# Fitting an antibody Fv to a basic surface of a Flavobacteriales endonuclease

The antibody fragment described here covers a largely helical surface of an endonuclease from Flavobacteriales. The surface is rich in lysine and arginine, with nonpolar and aromatic side chains lying between the charges. All structures and binding effects below are a prediction model's plausible estimates, and none has been measured.

Target sequence: MATVYIIYSDSIDTFYIGSCISFEARIMEHNLCKYPHAFTRRAKDWKPFLKIDNLDLCLARKIERHLKNMKSRKYLQNLKKYPEISQRLIARYQAEVFR

Starting design: VH: EVQLVQSGAEVKKPGSSVKVSCKASGGTFRNYLISWVRQAPGQGLEWMGVIDPYDGFANYAQKFQGRVTITADESTSTAYMELSSLRSEDTAVYYCARTEPDTPPFDYWGQGTLVTVSS VL: NFMLTQPHSVSESPGKTVTISCTRSSGSIGDYDVQWYQQRPGSAPTTVIYEYSNRPSGVPDRFSGSIDSSSNSASLTISGLKTEDEADYYCQSGDIVDSDNVFGGGTKLTVL

Predicted starting complex, target first:
Amino acid sequence: MATVYIIYSDSIDTFYIGSCISFEARIMEHNLCKYPHAFTRRAKDWKPFLKIDNLDLCLARKIERHLKNMKSRKYLQNLKKYPEISQRLIARYQAEVFR
Amino acid sequence: EVQLVQSGAEVKKPGSSVKVSCKASGGTFRNYLISWVRQAPGQGLEWMGVIDPYDGFANYAQKFQGRVTITADESTSTAYMELSSLRSEDTAVYYCARTEPDTPPFDYWGQGTLVTVSS
Amino acid sequence: NFMLTQPHSVSESPGKTVTISCTRSSGSIGDYDVQWYQQRPGSAPTTVIYEYSNRPSGVPDRFSGSIDSSSNSASLTISGLKTEDEADYYCQSGDIVDSDNVFGGGTKLTVL
């Protein structure tokens, strides 16, 4: 089971989108700069913005790429404000994974 | 097989608007992200924006914010790009291109639509 | 926002190897996926490399992609050049902060 996560840094006013098996471990690793070549090395104050849990790995990658391809912080803010958007993304891409 | 077929070439006067269509066939249109990219004669590629036809959400390149509107009609599997307040420097070939999460970005392109802005 | 800078043109003989660079002006080249597109005259672009180094089905393995963090650049390498490789090549990358997709200025490859 996988999680798609969105984290935010106040210090650089920027979002990051990723996927993982354990979100709590992953956000801690970002804030400890465990990934020195990753974009997230730019800050140490990453905090949860939104997560979408209990996904099949293939589904999580599809959703992650979708969010990255929209390239819109407004879209990410809408995801948090309107939970039905993520529900529709799950239903939308779940059919592709299992067809 | 996925195909993107665009509307025909247009000649426009400065100050007018143009609306180019992009009809998709094959695959599932609601799963596409449709981008618009233009190319002025002898110049490079320039991204204009993207739409998710599933919910109609569009995002625009900063340069075109306020002049471009991208829409989609699911019943006809067609995306549209409208550019207003045309100038001679808007003369270009306008492409639509598809992205899906599991495939390379912009893995299918329309044939292009030449828009010529002249007085 | 940022720019991707490519050489305007490169040329090389059939059978030889050419490398086309793509230098990112701000932010790290390794933070955002890089794609490469080939465009022949009068045609729409086609993908030859995506996500830094992956080839789509049907693209020959003589096309390869790489990045270099020290120069903040990506490279497209075409070995065993053929005359049909003569085309314009564009790199492309994004930036979540600016919400834009950016293309490089393009490189005209001539196979002499």

HC and LC mark the binder's heavy and light chains. Numbering runs sequentially along each chain and follows no antibody scheme. Each mutant is built on the best design so far and compared with it.

## 1. HC F57K

Computed binding goes down sharply. HC F57, in CDR-H2, rests its ring against target M70, S72, K74 and Y75. The mutant cannot be placed reliably, so its contacts are unknown, but lysine probably suffers both from losing the ring and from bringing a positive charge near target K74. The starting design stays.

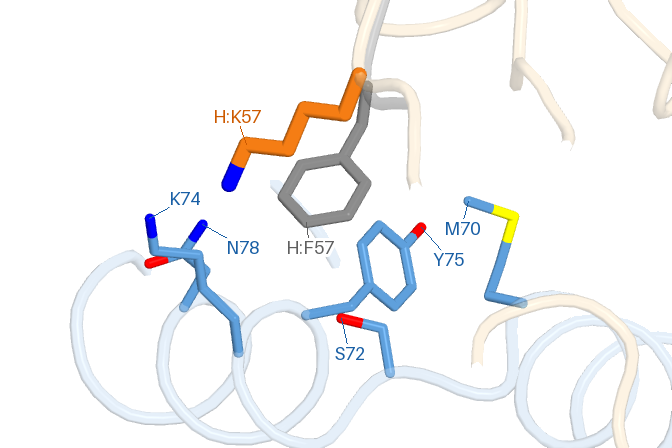
HC F57K overlaid on the earlier pose, with the old side chain gray, the new one orange, and target M70, S72, K74 and Y75 blue. Each close-up shows one of several predicted models, with close polar atoms joined by dashes; the text goes by what most predictions agree on, which may be fewer bonds.

## 2. HC R30L / LC S99K

This pair scores below the starting design and is dropped. HC R30 in CDR-H1 makes a backbone hydrogen bond with target R92, while LC S99 in CDR-L3 only grazes target K71. No dependable structure emerges. Leucine could keep a backbone bond, so repulsion between the new lysine and target K71 is a tempting explanation, but neither replacement is tested alone.

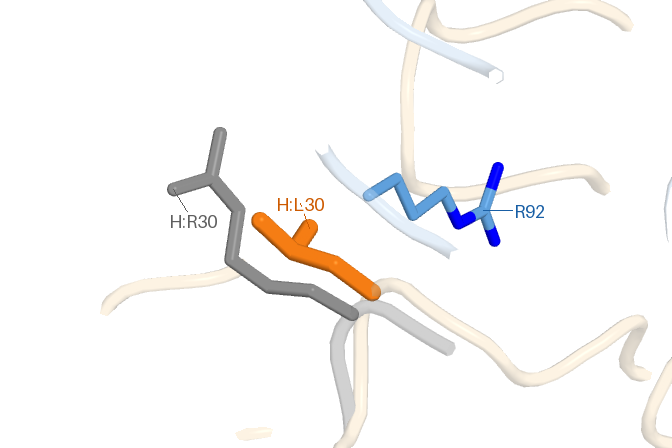
HC R30L beside target R92, overlaid on the earlier pose.

## 3. HC F57M

Methionine is predicted to be deleterious. It keeps the nonpolar character of HC F57, but its flexible chain may cover target M70 and Y75 less well than a flat ring does. Its placement is uncertain, and phenylalanine stays.

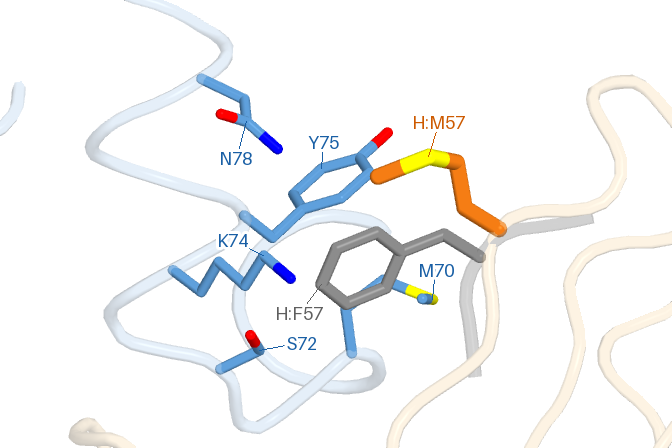
HC F57M with target M70, S72, K74 and Y75.

## 4. HC F57L

With leucine, computed binding goes down and the pose is unresolved, so the replacement is discarded. Like methionine, it costs less than lysine. This suggests that nonpolar bulk does part of the job against target M70 and Y75, and that the shape of the ring adds the rest.

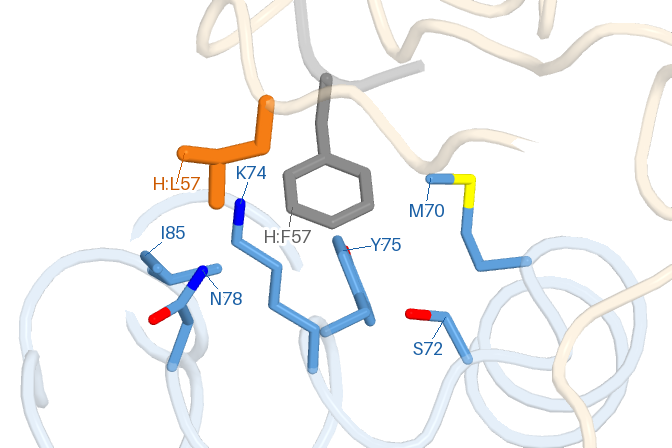
HC F57L among target M70, S72, K74, Y75 and I85.

## 5. HC N59V / LC N101D

The mutant scores below the starting design, and both asparagines stay. HC N59 in CDR-H2 hydrogen-bonds to the backbone of target M70 and K71 and touches target S72. LC N101 in CDR-L3 lies against target K71. Valine has no polar group for those hydrogen bonds, which may account for the loss. Without a trustworthy pose or separate tests, the aspartate's share is unknown.

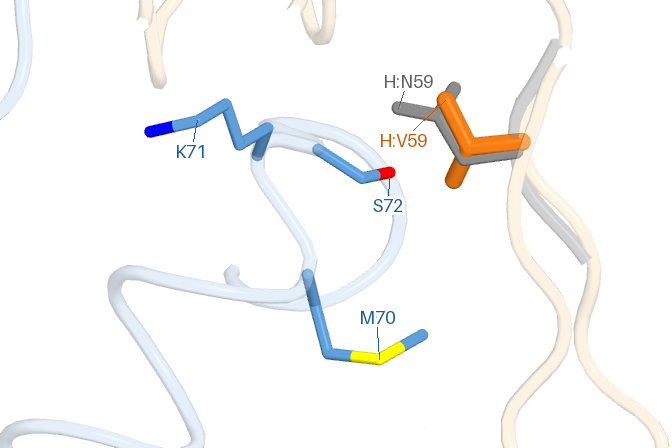
HC N59V overlaid on the earlier pose, next to target M70, K71 and S72.

## 6. HC F57E

Glutamate is predicted to be strongly deleterious and is rejected. A salt bridge to target K74 might seem possible, but no convincing complex forms in the model. Both charges fare worse here than methionine or leucine, so the patch around target M70 and Y75 probably needs nonpolar cover.

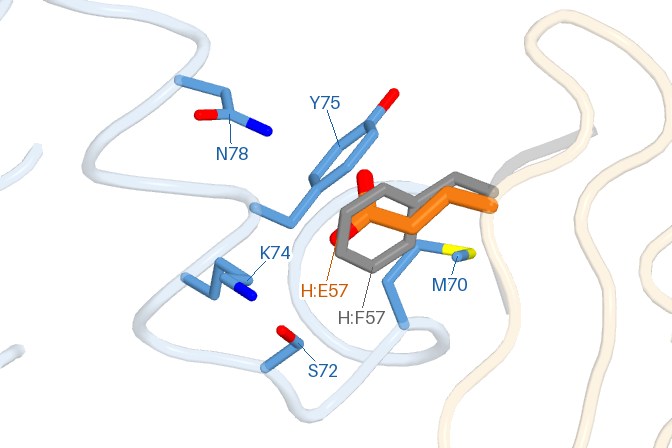
HC F57E overlaid on the earlier pose, with target M70, S72, K74 and Y75.

## 7. HC D102E

Computed binding goes down. HC D102 in CDR-H3 sits against target K62 and forms a salt bridge with it. Glutamate keeps the charge but adds a methylene group, which may spoil the spacing, although the mutant's structure is too uncertain to confirm this. Aspartate is retained.

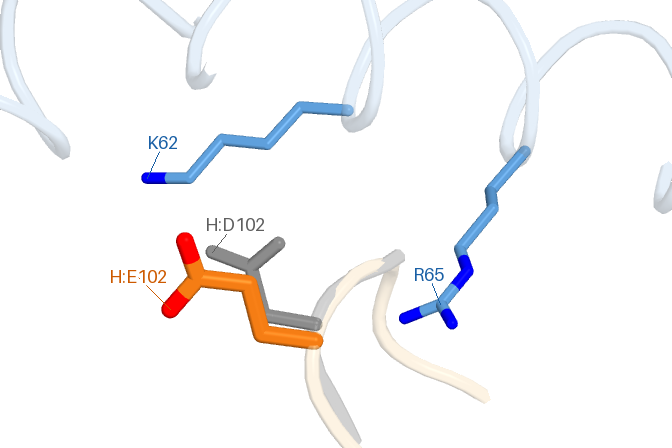
HC D102E near target K62 and R65.

## 8. HC N31D

This replacement is predicted to be beneficial, and the mutant becomes the best design so far. HC N31 in CDR-H1 hydrogen-bonds to target E96, whereas aspartate puts a negative charge beside that same glutamate. These contacts do not explain the gain. Attraction to the generally basic surroundings, including target R92, is one possibility.

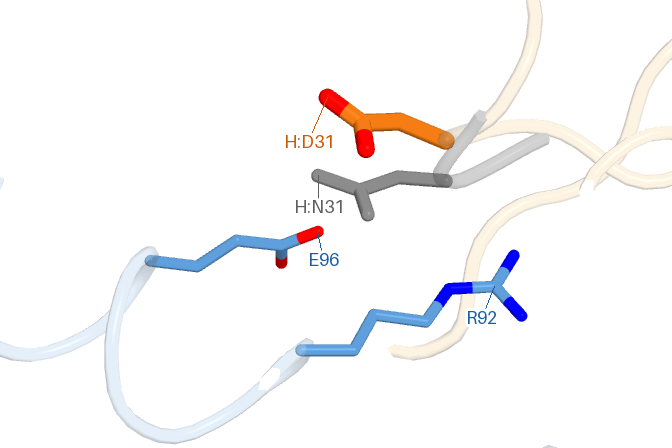
HC N31D with target R92 and E96.

## 9. HC D52H/F57W

The pair scores far below the best design so far and is set aside. HC D52 in CDR-H2 touches target M70 and forms a salt bridge with target R92, while HC F57 covers target M70, K74 and Y75. Histidine gives up the negative charge, and tryptophan may be too large. With no reliable pose, either or both could be responsible.

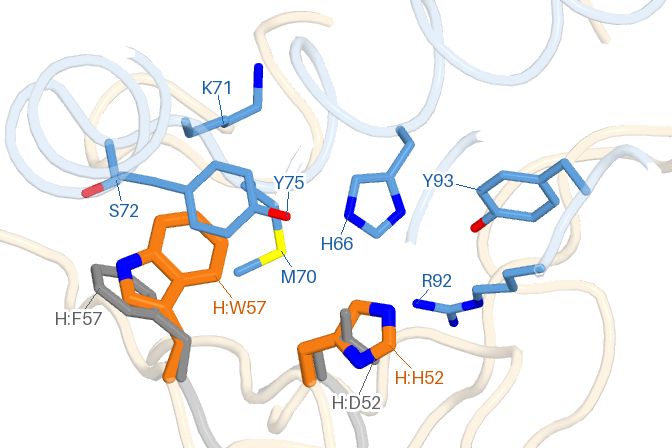
HC D52H/F57W overlaid on the earlier pose, among target residues including M70, Y75 and R92.

## 10. LC N101T

Computed binding goes down steeply, so asparagine stays. LC N101 lies against target K71, and threonine, which branches close to the backbone, may fit there poorly or disturb CDR-L3. The mutant's contacts cannot be read, and the old contact alone hardly explains so large a loss.

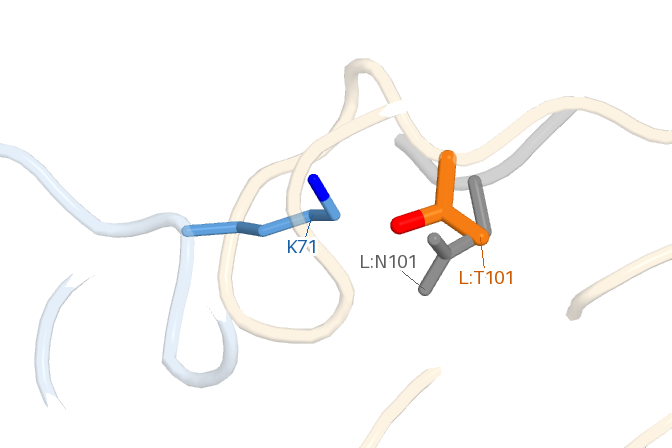
LC N101T beside target K71, overlaid on the earlier pose.

## 11. LC G94Q

Glutamine is predicted to be highly deleterious. LC G94 in CDR-L3 only brushes target K71, and the mutant finds no settled position on the target. Glycine can matter without making much contact: it may leave room for the lysine, or allow a backbone shape that other residues resist. It remains in place.

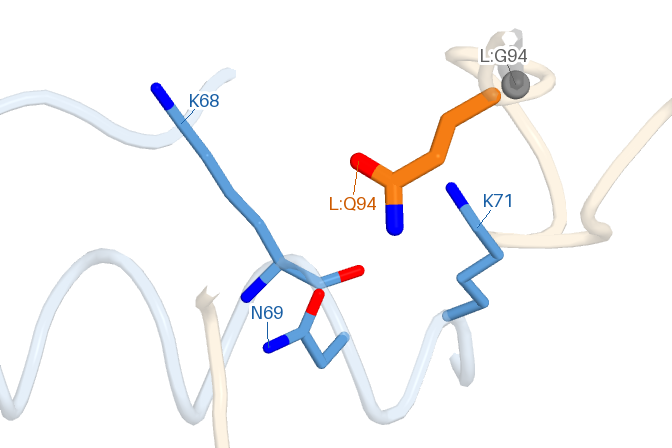
LC G94Q overlaid on the earlier pose, near target K68, N69 and K71.

## 12. HC E100L

Computed binding goes up by a large margin, and the replacement joins HC N31D in the best design so far. HC E100 in CDR-H3 holds a negative charge close to target E96. Leucine makes only glancing contact with target N69, so the benefit probably comes more from removing repulsion than from local packing. Elsewhere, LC V97 gains contact with target L76.

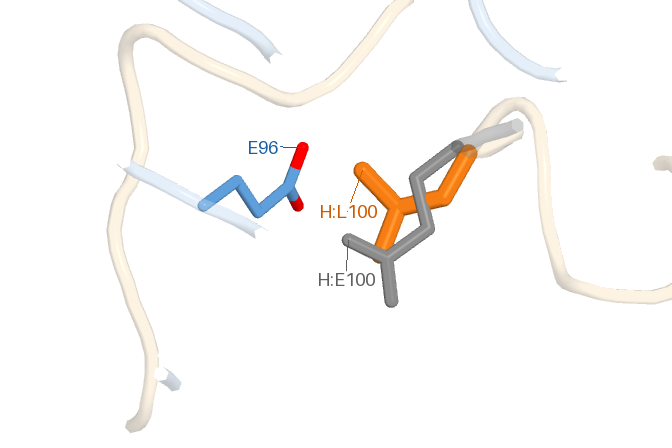
HC E100L with target E96.

## 13. HC F57K / LC I96D

This mutant scores far below the best design so far, and neither replacement is kept. It removes the ring from the target's M70 and Y75 patch, along with a CDR-L3 isoleucine that now rests on target Y16 and F39. The new arrangement is uncertain. HC F57K was very costly alone, so the result says little about LC I96D.

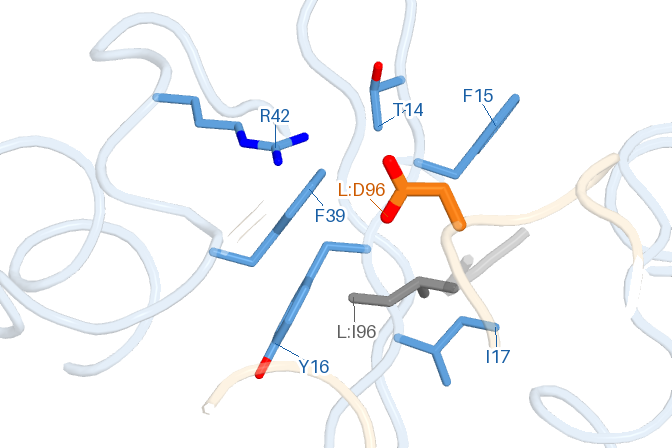
LC I96D near target Y16, I17, F39 and R42.

## 14. LC Y32S/I96D

Together these are predicted to be beneficial, and both are carried forward. LC Y32 in CDR-L1 leans on target F39 and hydrogen-bonds to target R42, whereas serine makes no lasting contact. At LC 96, aspartate leaves target Y16 and F39 to lie against target K68 in a salt bridge.

Other contacts shift too. HC Y54 regains its starting contact with target R88, LC G94 makes a backbone hydrogen bond with target K71, and LC R24 comes near the like-charged target R42. The new salt bridge plausibly helps offset the lost packing, but neither replacement can be credited alone.

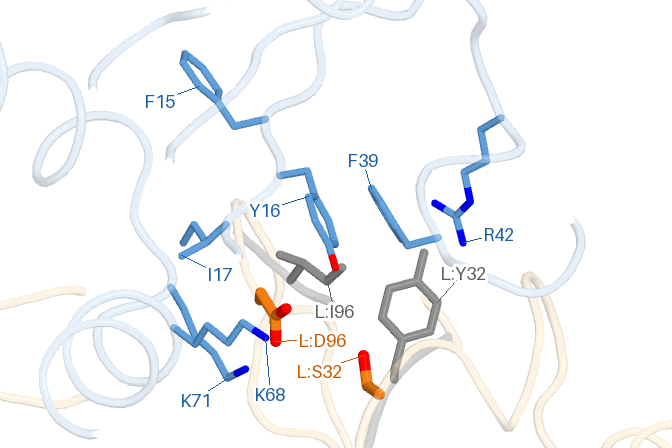
LC Y32S/I96D with target Y16, F39, R42, K68 and K71.

## 15. HC D31Y

Tyrosine is predicted to be about neutral, so aspartate stays. By now HC D31 forms salt bridges with target R92 and R99, though it is still near target E96. Tyrosine preserves the backbone hydrogen bond with target R92 and lies against target R92 and F98. Packing and relief from repulsion apparently balance the lost salt bridges.

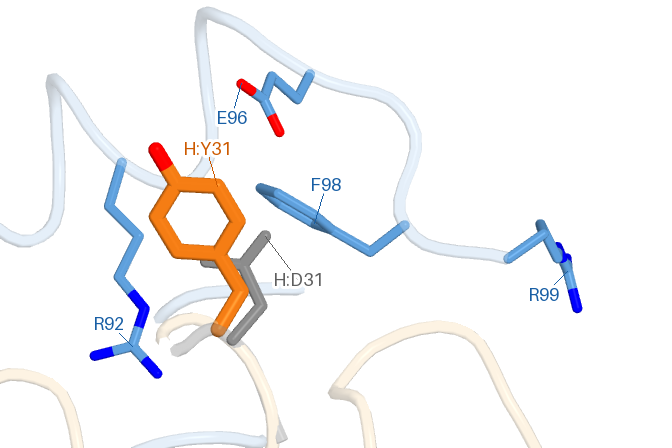
HC D31Y among target R92, E96, F98 and R99.

## 16. HC D31N/F57K

Computed binding goes down heavily, and the pair is dropped. Asparagine gives up the charge that pairs with target R92 and R99, while lysine removes the ring from target M70 and Y75. The model offers no firm pose. Earlier single replacements suggest that both hurt, with HC F57K probably the larger cause.

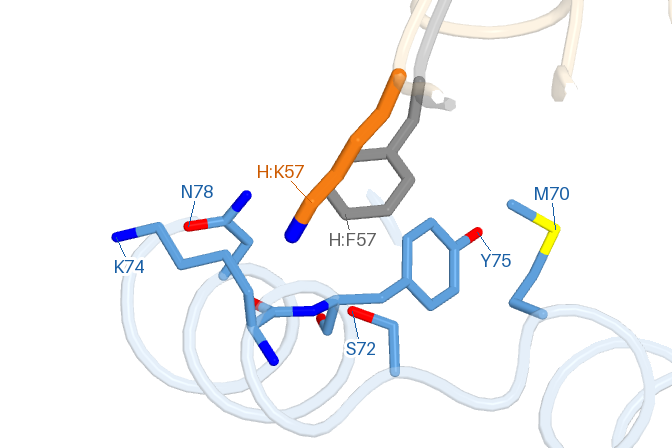
HC F57K overlaid on the earlier pose, beside target M70, S72, K74 and Y75.

## What this target wants from a binder

The best design overall is mutant 14, which carries HC N31D/E100L and LC Y32S/I96D. Its computed binding is far above that of the starting design, and its interface is modelled with confidence.

Final design: VH: EVQLVQSGAEVKKPGSSVKVSCKASGGTFRDYLISWVRQAPGQGLEWMGVIDPYDGFANYAQKFQGRVTITADESTSTAYMELSSLRSEDTAVYYCARTLPDTPPFDYWGQGTLVTVSS VL: NFMLTQPHSVSESPGKTVTISCTRSSGSIGDSDVQWYQQRPGSAPTTVIYEYSNRPSGVPDRFSGSIDSSSNSASLTISGLKTEDEADYYCQSGDDVDSDNVFGGGTKLTVL

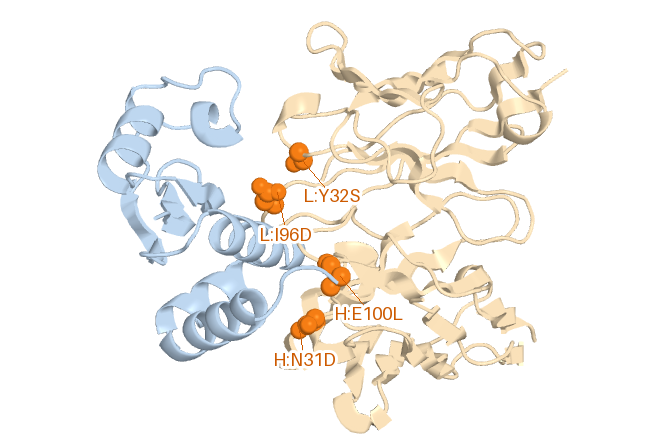
The whole final complex, with the target pale blue, the binder pale orange, and side chains that differ from the start as orange spheres.

The predictions favor phenylalanine at HC 57, covering target M70, S72, K74 and Y75. Methionine and leucine are poorer there, and either charge is much poorer. Nearby, HC D52 pairs with target R92 and HC N59 bonds to the target backbone. Both look worth keeping, though each was changed only alongside another residue.

Around this core, the predictions favor acidic side chains facing the target's basic ones: LC D31 with target R41 and R42, LC E51 with target R65, LC D96 with target K68, and LC D98 with target R73. Beside target K62, HC 102 does better with aspartate than with glutamate. HC 31 accepts aspartate or tyrosine about equally. Negative charge is not welcome everywhere, however: at HC 100, where glutamate approaches target E96, leucine is strongly preferred.

Around target K71, the predictions favor keeping LC G94 and LC N101. Their contacts look modest, yet glutamine at the first or threonine at the second brings a large loss in computed binding.